Interviewer: We start with a 73-residue minibinder against tetrahydrofolate synthase.

Target: MIKVDDIFIKTNSLFSKKYNLKKLLSDIGNPQDNLKVINVVGTNGKGSTSKFIYDGLLTKYKNVGLFTSPAFLYQNERIQLNNNLIGDDELKSIYDYYEKNYLQYELTFFEIWTFIAILFFSKYKMDYVVVEAGIGGLLDCTNLFNNQVAVCLTSVSMDHEELLGNSIESIINHKIKITKKNSPVFISEDNFIYKNFIDNYKDIKLIYTNKIKTEVDYQSANAGLAKELLKYLNVDFTNFIAPVGRFTILNENPLFLIDGCHNIDGVKKFVQEIKKYGDFIFLYASSKEKDHNQIINYLKENVSNLYITEFDHIKSWKISNEIKARFNYVNNWKIFLNKNIYNNIVVCGSLYFIPQVFEWYRSELDE

Starting design: MSESLRNWLKRLVRHLLKDPEKKREFEAFRASKGVPSGVNFENNDAALDKYLEVFVDFMSAKGVPDENILGSP

Predicted starting complex, target first:
């Protein structure tokens, strides 16, 4: 297994030249055209919704694929087939084939992964492939599948404004324009507040989906969306299990709970969910370029034992001395968590932080 | 910072700096963040890591997705 920080891909390309992947695929015979694809787009919930659909399809269909991001521990998590991650040898073999023959296409890191996924799935008679979009829909490099079965639109909120625009309408437009002719779009209940705008897409079959009851309430819209998509594909399934890092309980008593929520909307939903657990230590770390000031002010007002910290990562938010004076700052989160392991502990704030906490927890508790 | 990530970022910076216009933009950004140039990075991983961090910040400000900058999630 290839750890997320063990980089084997080599590319000089930071900016997508958006037609180069499509041209490469055309030059090798458009292998993606043989794949029946469900495209999953949105701001939040893409990963969970993609996994729910993938797990449901596997109850009925023989060969089901998943292309998902970000990876939590291992890069191999990005490409899954029938509950197995892509093997190291096959992954490297497909990458070596690209490196030997196609460097002139100047693909980005994500475009190379998309190419690897297409070549991998094309080796099999796939029933369905669930494809999680990177950032958008129209401009996303996963906007290249002509055999599209459906689109799922998860929760939309302000994000990636440089690429998607500075309005909800612009963001919805970018995401929904991945839709091919005659493909239905299944719409999360989280987007019903935008219904008046979404209904203006008169050339698209729009299917509004309702929440269903889930153990973790903030998954209810994702689960409802997945349920209706699965019903459309003749699957009756609702026993959904979220990806690791999405409300993941590592221990029940005392509680040790991790969640990768990192924006104000996600944090509010998470805080509402954890109120039932009584008293706990709340440890927060953030990435750069997030709403971390807004989030820590919200947390200070809504949880009683809030601590903030930094972590060893290039994207870690570096906390100013002013903020350190206003909050309970933790200098070394590993020492802090170890000293407090007999208390109820909740950790959130970054998909760069939570994997480090997960690995630390599993290694330090010496099986 | 892992050695793998350090090597990845060093490669991307070297490639970016081959373009004179992008070099000028990055050097202006680096200076605006108070990160010096001309530091000998040999046996000084801390100084190198600060330089590479400002490169990551520069590319983020240009709208490049994190996974394309970092080669990871």
């Amino acid at each position: 297994m290839i750890k997320v920080d063990d980089i084997f891909i080599k590319t000089n390309s930071l900016f997508s030249k958006k037609y180069n992947l499509k041209k490469l695929l055309s030059d090798i015979g458009n292998p993606q055209d043989n794949l029946k694809v469900i495209n999953v787009v949105g701001t939040n919930g893409k990963g969970s919704t993609s996994k729910f659909i993938y797990d449901g399809l596997l109850t009925k269909y023989k060969n089901v694929g998943l292309f998902t991001s970000p990876a939590f521990l291992y890069q191999n998590e990005r490409i899954q087939l029938n509950n197995n991650l892509i093997g190291d040898d096959e992954l490297k073999s497909i990458y070596d084939y690209y490196e030997k023959n196609y460097l002139q296409y100047e693909l980005t890191f994500f475009e190379i992964w998309t190419f690897i996924a297409i070549l991998f799935f094309s080796k099999y008679k796939m029933d369905y492939v669930v494809v999680e979009a990177g950032i958008g829909g129209l401009l996303d490099c996963t906007n290249l599948f002509n055999n599209q079965v459906a689109v799922c639109l998860t929760s939309v909120s302000m994000d990636h404004e440089e690429l998607l625009g500075n309005s909800i309408e612009s963001i919805i437009n970018h995401k929904i324009k991945i839709t091919k002719k005659n493909s239905p779009v299944f719409i999360s209940e989280d987007n019903f507040i935008y219904k008046n705008f979404i209904d203006n897409y008169k050339d698209i079959k729009l299917i509004y989906t309702n929440k269903i009851k889930t153990e973790v309430d903030y998954q209810s819209a994702n689960a409802g969306l997945a349920k209706e998509l699965l019903k459309y594909l003749n699957v009756d399934f609702t026993n959904f299990i979220a990806p690791v890092g999405r409300f993941t309980i590592l221990n029940e008593n005392p509680l040790f709970l991790i969640d990768g929520c990192h924006n104000i909307d996600g944090v509010k939903k998470f805080v509402q969910e954890i109120k039932k657990y009584g008293d706990f230590i709340f440890l927060y770390a953030s990435s750069k370029e997030k709403d971390h000031n807004q989030i820590i002010n919200y947390l200070k007002e809504n949880v009683s034992n809030l601590y903030i910290t930094e972590f060893d990562h290039i994207k870690s938010w570096k906390i100013s001395n002013e903020i350190k004076a206003r909050f309970n700052y933790v200098n070394n989160w590993k020492i802090f968590l170890n000293k407090n392991i007999y208390n109820n502990i909740v950790v959130c704030g970054s998909l760069y932080f939570i994997p480090q906490v997960f690995e630390w927890y599993r290694s330090e508790l010496d099986e | 910072m892992s050695e793998s990530l350090r090597n990845w970022l060093k490669r991307l910076v070297r490639h970016l700096l081959k373009d004179p216009e992008k070099k000028r933009e990055f050097e202006a950004f680096r200076a605006s963040k108070g990160v010096p140039s001309g530091v000998n990075f040999e046996n000084n991983d801390a100084a190198l890591d600060k330089y590479l961090e400002v490169f990551v910040d520069f590319m983020s400000a240009k709208g490049v997705p994190d996974e394309n900058i970092l080669g990871s999630p």

How does it sit?

Designer: All structures and binding effects here are computed rather than measured. The binder's first and third helices cover the target's Ile7 to Phe15 loop, and the third also reaches target Lys288 and Ile314. The fourth helix and tail meet target Arg78, Phe109, Lys315 and Tyr352.

Interviewer: Does putting tyrosine in place of Ser4, asparagine in place of Leu5, threonine in place of Leu12 and methionine in place of Ile69 hurt binding?

Designer: Yes, predicted binding suffers badly. Position 4 loses its hydrogen bond to the target's Ile7 backbone, and the shorter Thr12 leaves target Asn12. A new hydrogen bond from Asn5 apparently cannot compensate.

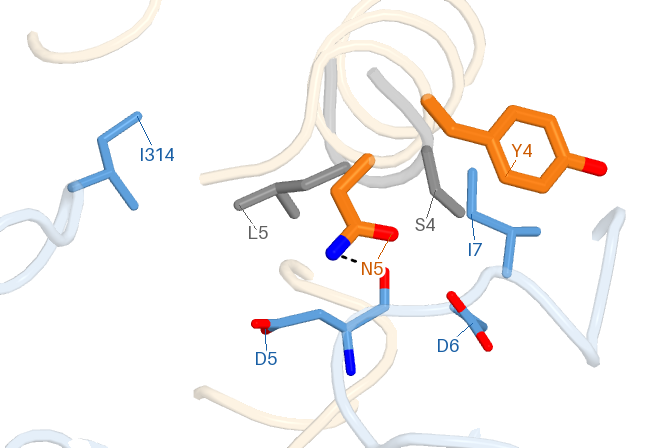
Tyrosine in place of Ser4 and asparagine in place of Leu5 near target Asp5 and Ile7, with old side chains gray, new ones orange and target residues blue. Only one of the repeated predictions is pictured each time, with dashes for its possible hydrogen bonds; some don't hold up in repeat predictions, and the text doesn't count them.

Interviewer: How does a variant fare with lysine in place of Ser4, leucine in place of Lys62, phenylalanine in place of Glu67 and tyrosine in place of Ser72?

Designer: It is predicted to fare worse. Lys4 pairs with target Asp6 and Tyr72 gains contacts, but uncharged Phe67 gives up the salt bridge to target Arg78, which may matter more.

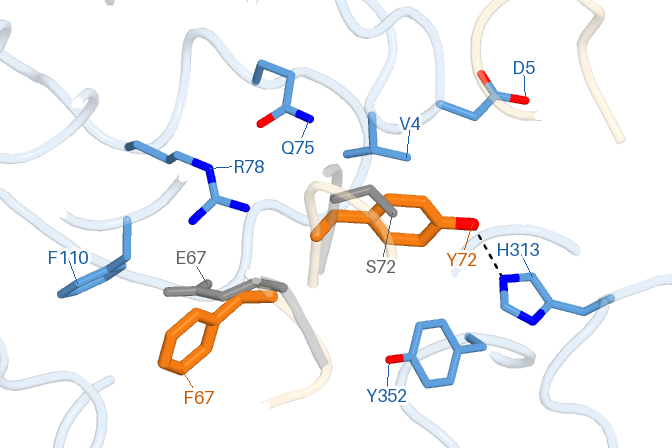
Tyrosine in place of Ser72 and phenylalanine in place of Glu67, near target Arg78 and His313.

Interviewer: Keep or cut asparagine in place of His15, serine in place of Pro65, phenylalanine in place of Leu70 and asparagine in place of Ser72?

Designer: Cut; modelled binding worsens. Phe70 adds packing against target His313 and Ile314, and Asn72 gains hydrogen bonds, so the contacts don't explain it.

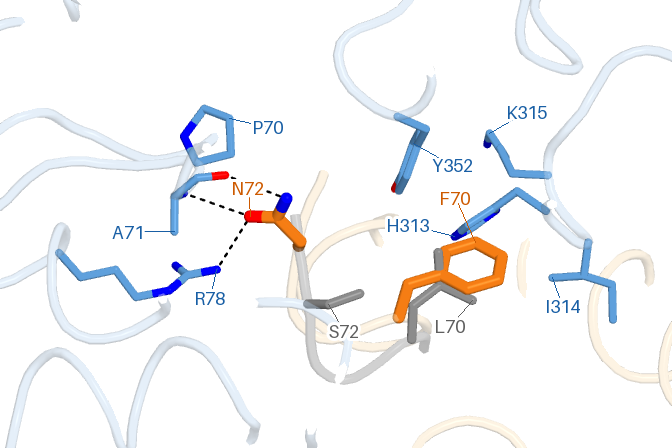
Phenylalanine in place of Leu70 and asparagine in place of Ser72, near target Arg78 and Tyr352.

Interviewer: Rate arginine in place of both Ser2 and Asp66, leucine in place of Arg11 and phenylalanine in place of Val64.

Designer: They hurt greatly in the prediction, and no reliable pose emerges. Asp66 normally pairs with target Lys315, so reversing its charge plausibly brings repulsion.

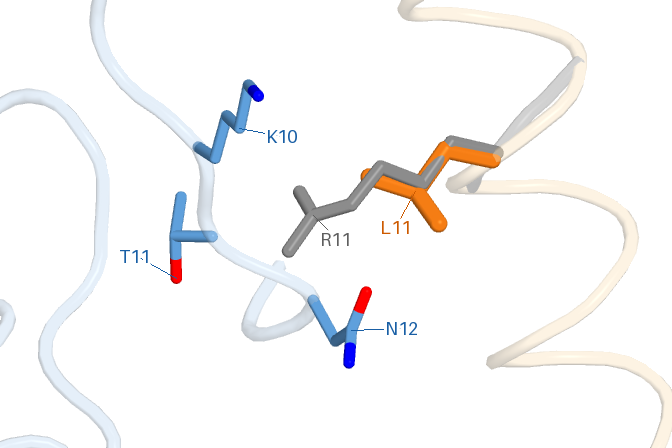
Leucine in place of Arg11, overlaid on the earlier pose near target Lys10.

Interviewer: Do tryptophan in place of Ser2, glutamate in place of Asp57, leucine in place of Met59 and lysine in place of Gly71 strengthen or weaken the complex?

Designer: They weaken the modelled complex sharply, leaving its arrangement uncertain. Gly71's backbone hydrogen-bonds to target Gln75 in the working design, and a side chain may not fit there.

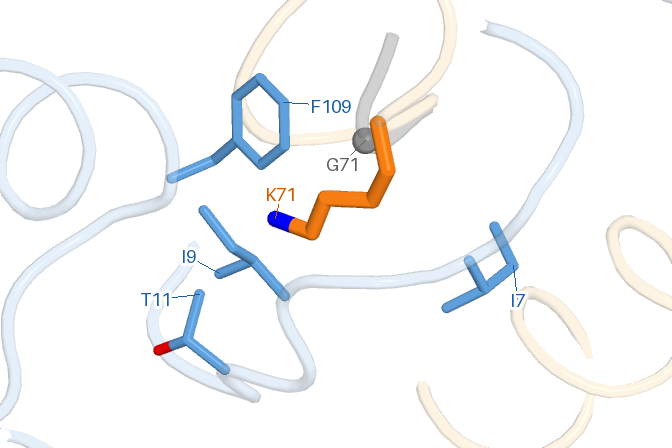
Lysine in place of Gly71, with target Ile7 and Phe109.

Interviewer: Does the binder hold tighter with asparagine in place of His15, alanine in place of Met59, aspartate in place of Asn68 and tyrosine in place of Leu70?

Designer: Seemingly yes; predicted binding improves, and this becomes the working design. Tyr70's broad ring keeps target Lys315 and Tyr352 while adding His313 and Ile314. Asp68 gains a hydrogen bond to target Thr108. Phenylalanine at 70 reaches the same residues in a losing variant, so that packing alone cannot take the credit.

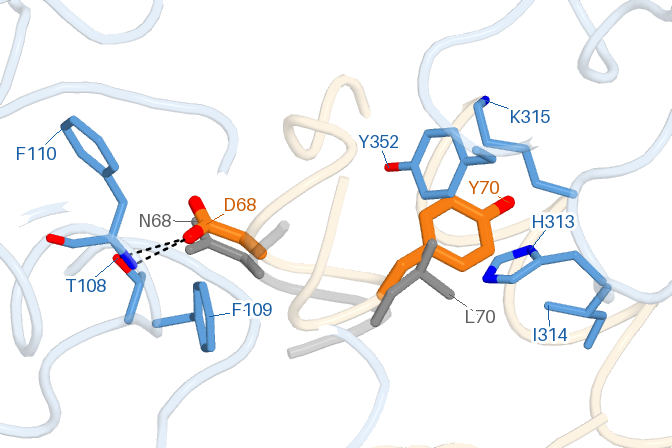
Tyrosine in place of Leu70 and aspartate in place of Asn68, near target Thr108 and His313.

Interviewer: Does binding suffer with leucine in place of both Met1 and Gly71, aspartate in place of Leu12 and tyrosine in place of Glu67?

Designer: Yes, severely by prediction, with no dependable placement. Tyr67 cannot form the salt bridge to target Arg78, and Asp12 would put charge beside the target's greasy Leu14.

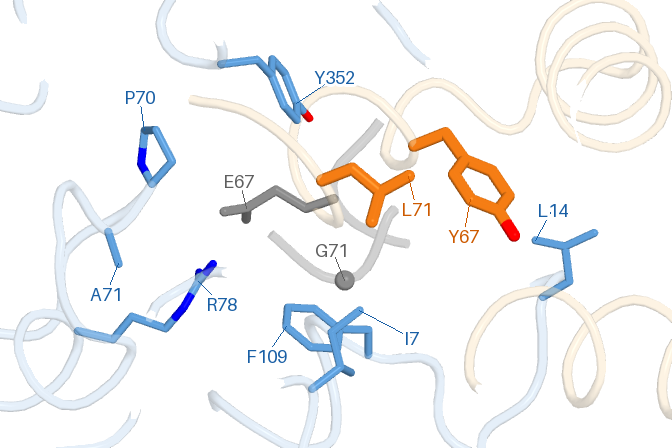
Tyrosine in place of Glu67 and leucine in place of Gly71, overlaid on the earlier pose near target Arg78.

Interviewer: How do threonine in place of Phe55 and glutamine in place of Tyr70 fare against the working design?

Designer: Far worse, as computed. Thr55 scarcely reaches target Leu14, and the binder shifts, with Gln70 leaving the target's His313 patch for Ile7, Ile9 and Phe109. The lost rings may help seat the binder.

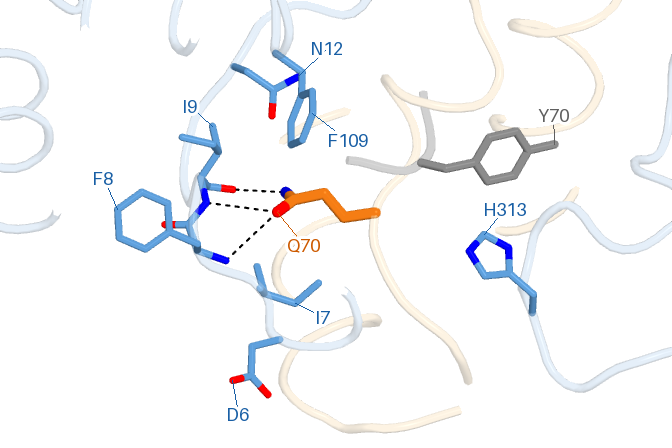
Glutamine in place of Tyr70, near target Ile7, Ile9 and Phe109.

Interviewer: Your call on alanine in place of Trp8 and isoleucine in place of Ala59?

Designer: Cut; expected binding worsens. Ala8 keeps target Ile7 but loses Ile9, Asn12 and Phe109, while Ile59 finds no new partner. Lost packing may contribute.

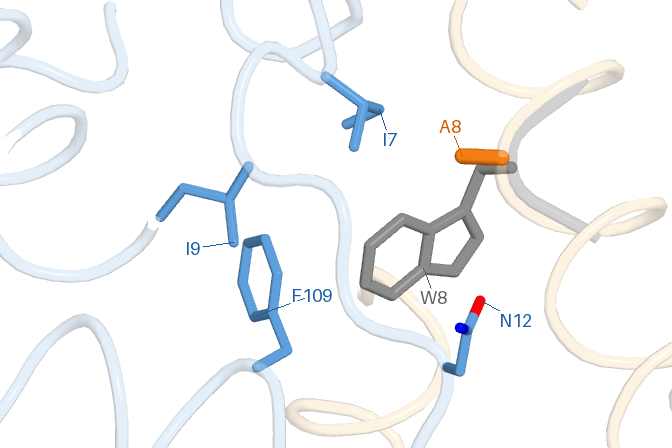
Alanine in place of Trp8, near target Ile7 and Phe109.

Interviewer: Tyrosine in place of Val56 and valine in place of Gly71: helps, hurts or neutral?

Designer: Hurts predicted binding heavily, and the pose is unresolved. Tyrosine may crowd target Ile314, where Val56 rests, and branched valine may forbid a backbone shape glycine allows.

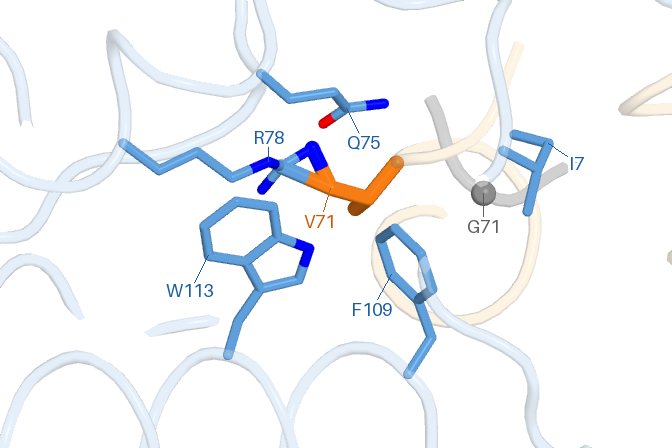
Valine in place of Gly71, with target Gln75 and Arg78.

Interviewer: Is the complex stronger or weaker with asparagine in place of Ser4 and tryptophan in place of Ala59?

Designer: Much weaker, as modelled. Trp59 adds contact with target Phe15, but Asn4 loses serine's hydrogen bonds to the target backbone at Asp5 and Ile7. A small hydroxyl seems to fit there better.

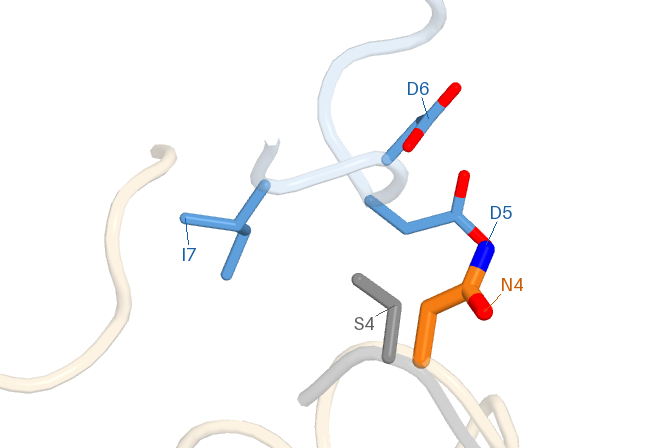
Asparagine in place of Ser4, near target Asp5, Asp6 and Ile7.

Interviewer: Is the grip tighter with phenylalanine in place of Met1, methionine in place of Lys62, alanine in place of Asp66 and serine in place of Gly71?

Designer: Seemingly not; the predicted grip loosens greatly, without a trustworthy pose. Ala66 cannot pair with target Lys315, and Gly71 is gone again. Either could be responsible.

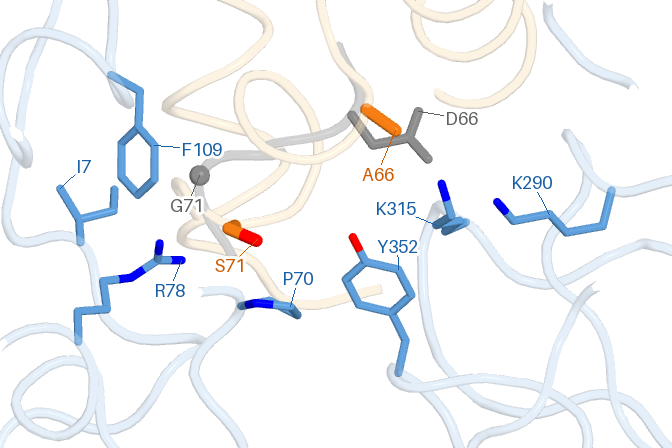
Serine in place of Gly71 and alanine in place of Asp66, with target Arg78 and Lys315.

Interviewer: Do glutamate in place of both Asp57 and Asp66, glycine in place of Ala61 and aspartate in place of Pro65 hurt?

Designer: Yes, computed binding falls steeply. Glu57 loses the salt bridge to target Lys288. Glu66 keeps target Lys315 but approaches negatively charged Glu289, so an acid's length seems to matter. Glycine may also loosen the helix.

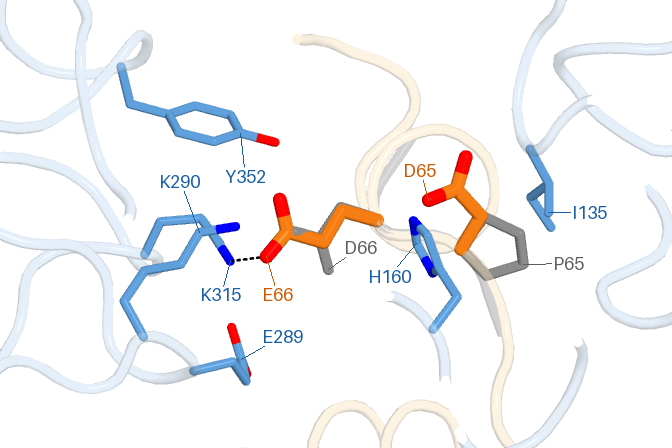
Glutamate in place of Asp66 and aspartate in place of Pro65, near target Ile135, Glu289 and Lys315.

Interviewer: How does the variant with histidine in place of Trp8 and aspartate in place of Glu67 fare?

Designer: Better in the prediction, so both changes carry forward. The shorter Asp67 still pairs with target Arg78. His8 touches only target Ile7, while binder Leu12 gains target Thr11, Asn12 and Ser13. The losing alanine variant makes a similar trade, so contacts don't fully explain this gain.

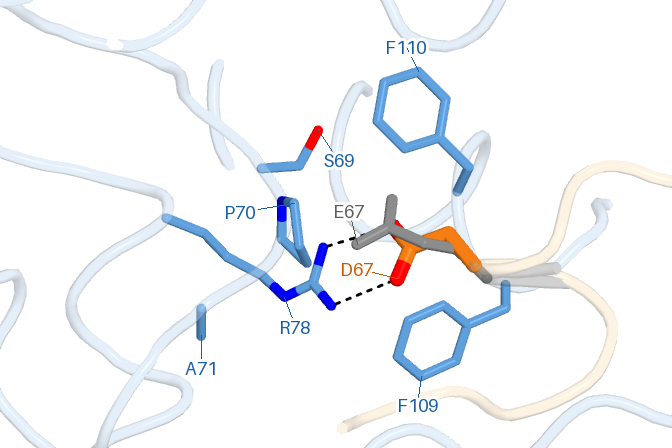
Aspartate in place of Glu67, near target Arg78 and Phe109.

Interviewer: Keep or cut valine in place of Leu48, leucine in place of both Ala59 and Tyr70, and serine in place of Pro65?

Designer: Cut; predicted binding is far worse. Leu70 loses target His313 and Tyr352, and Ser65 only grazes target Ile135, where proline packs. Reduced surface contact is a likely cause.

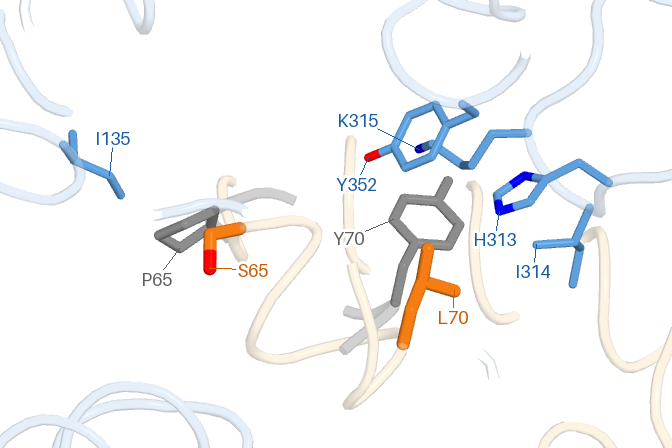
Leucine in place of Tyr70 and serine in place of Pro65, near target Ile135, His313 and Tyr352.

Interviewer: Which design is best overall?

Designer: The one carrying His8, Asn15, Ala59, Asp67, Asp68 and Tyr70. It is predicted to bind far better than the start, with a confidently modelled interface.

Final design: MSESLRNHLKRLVRNLLKDPEKKREFEAFRASKGVPSGVNFENNDAALDKYLEVFVDFASAKGVPDDDIYGSP

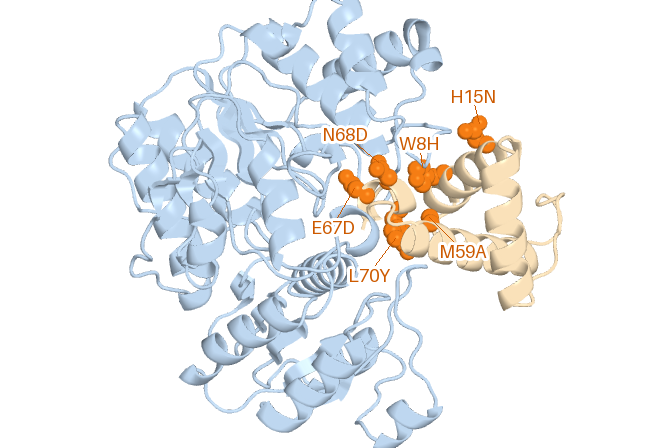
The whole final complex, with the target pale blue, the binder pale orange and side chains that differ from the start as orange spheres.

Interviewer: What does this target want from a binder?

Designer: The changes come in groups, so individual roles are inferred. The predictions favor aspartates at 57, 66 and 67, facing target Lys288, Lys315 and Arg78, and another at 68 hydrogen-bonding to target Thr108. They favor tyrosine at 70 across the target's His313 and Tyr352 patch, serine at 4 against its Ile7 backbone, and nonpolar Leu12, Phe55 and Val64 around its Leu14. Alanine suffices at 59, and histidine at 8. They disfavor removing those acids, lengthening those at 57 and 66, enlarging Ser4, or giving Gly71 a side chain.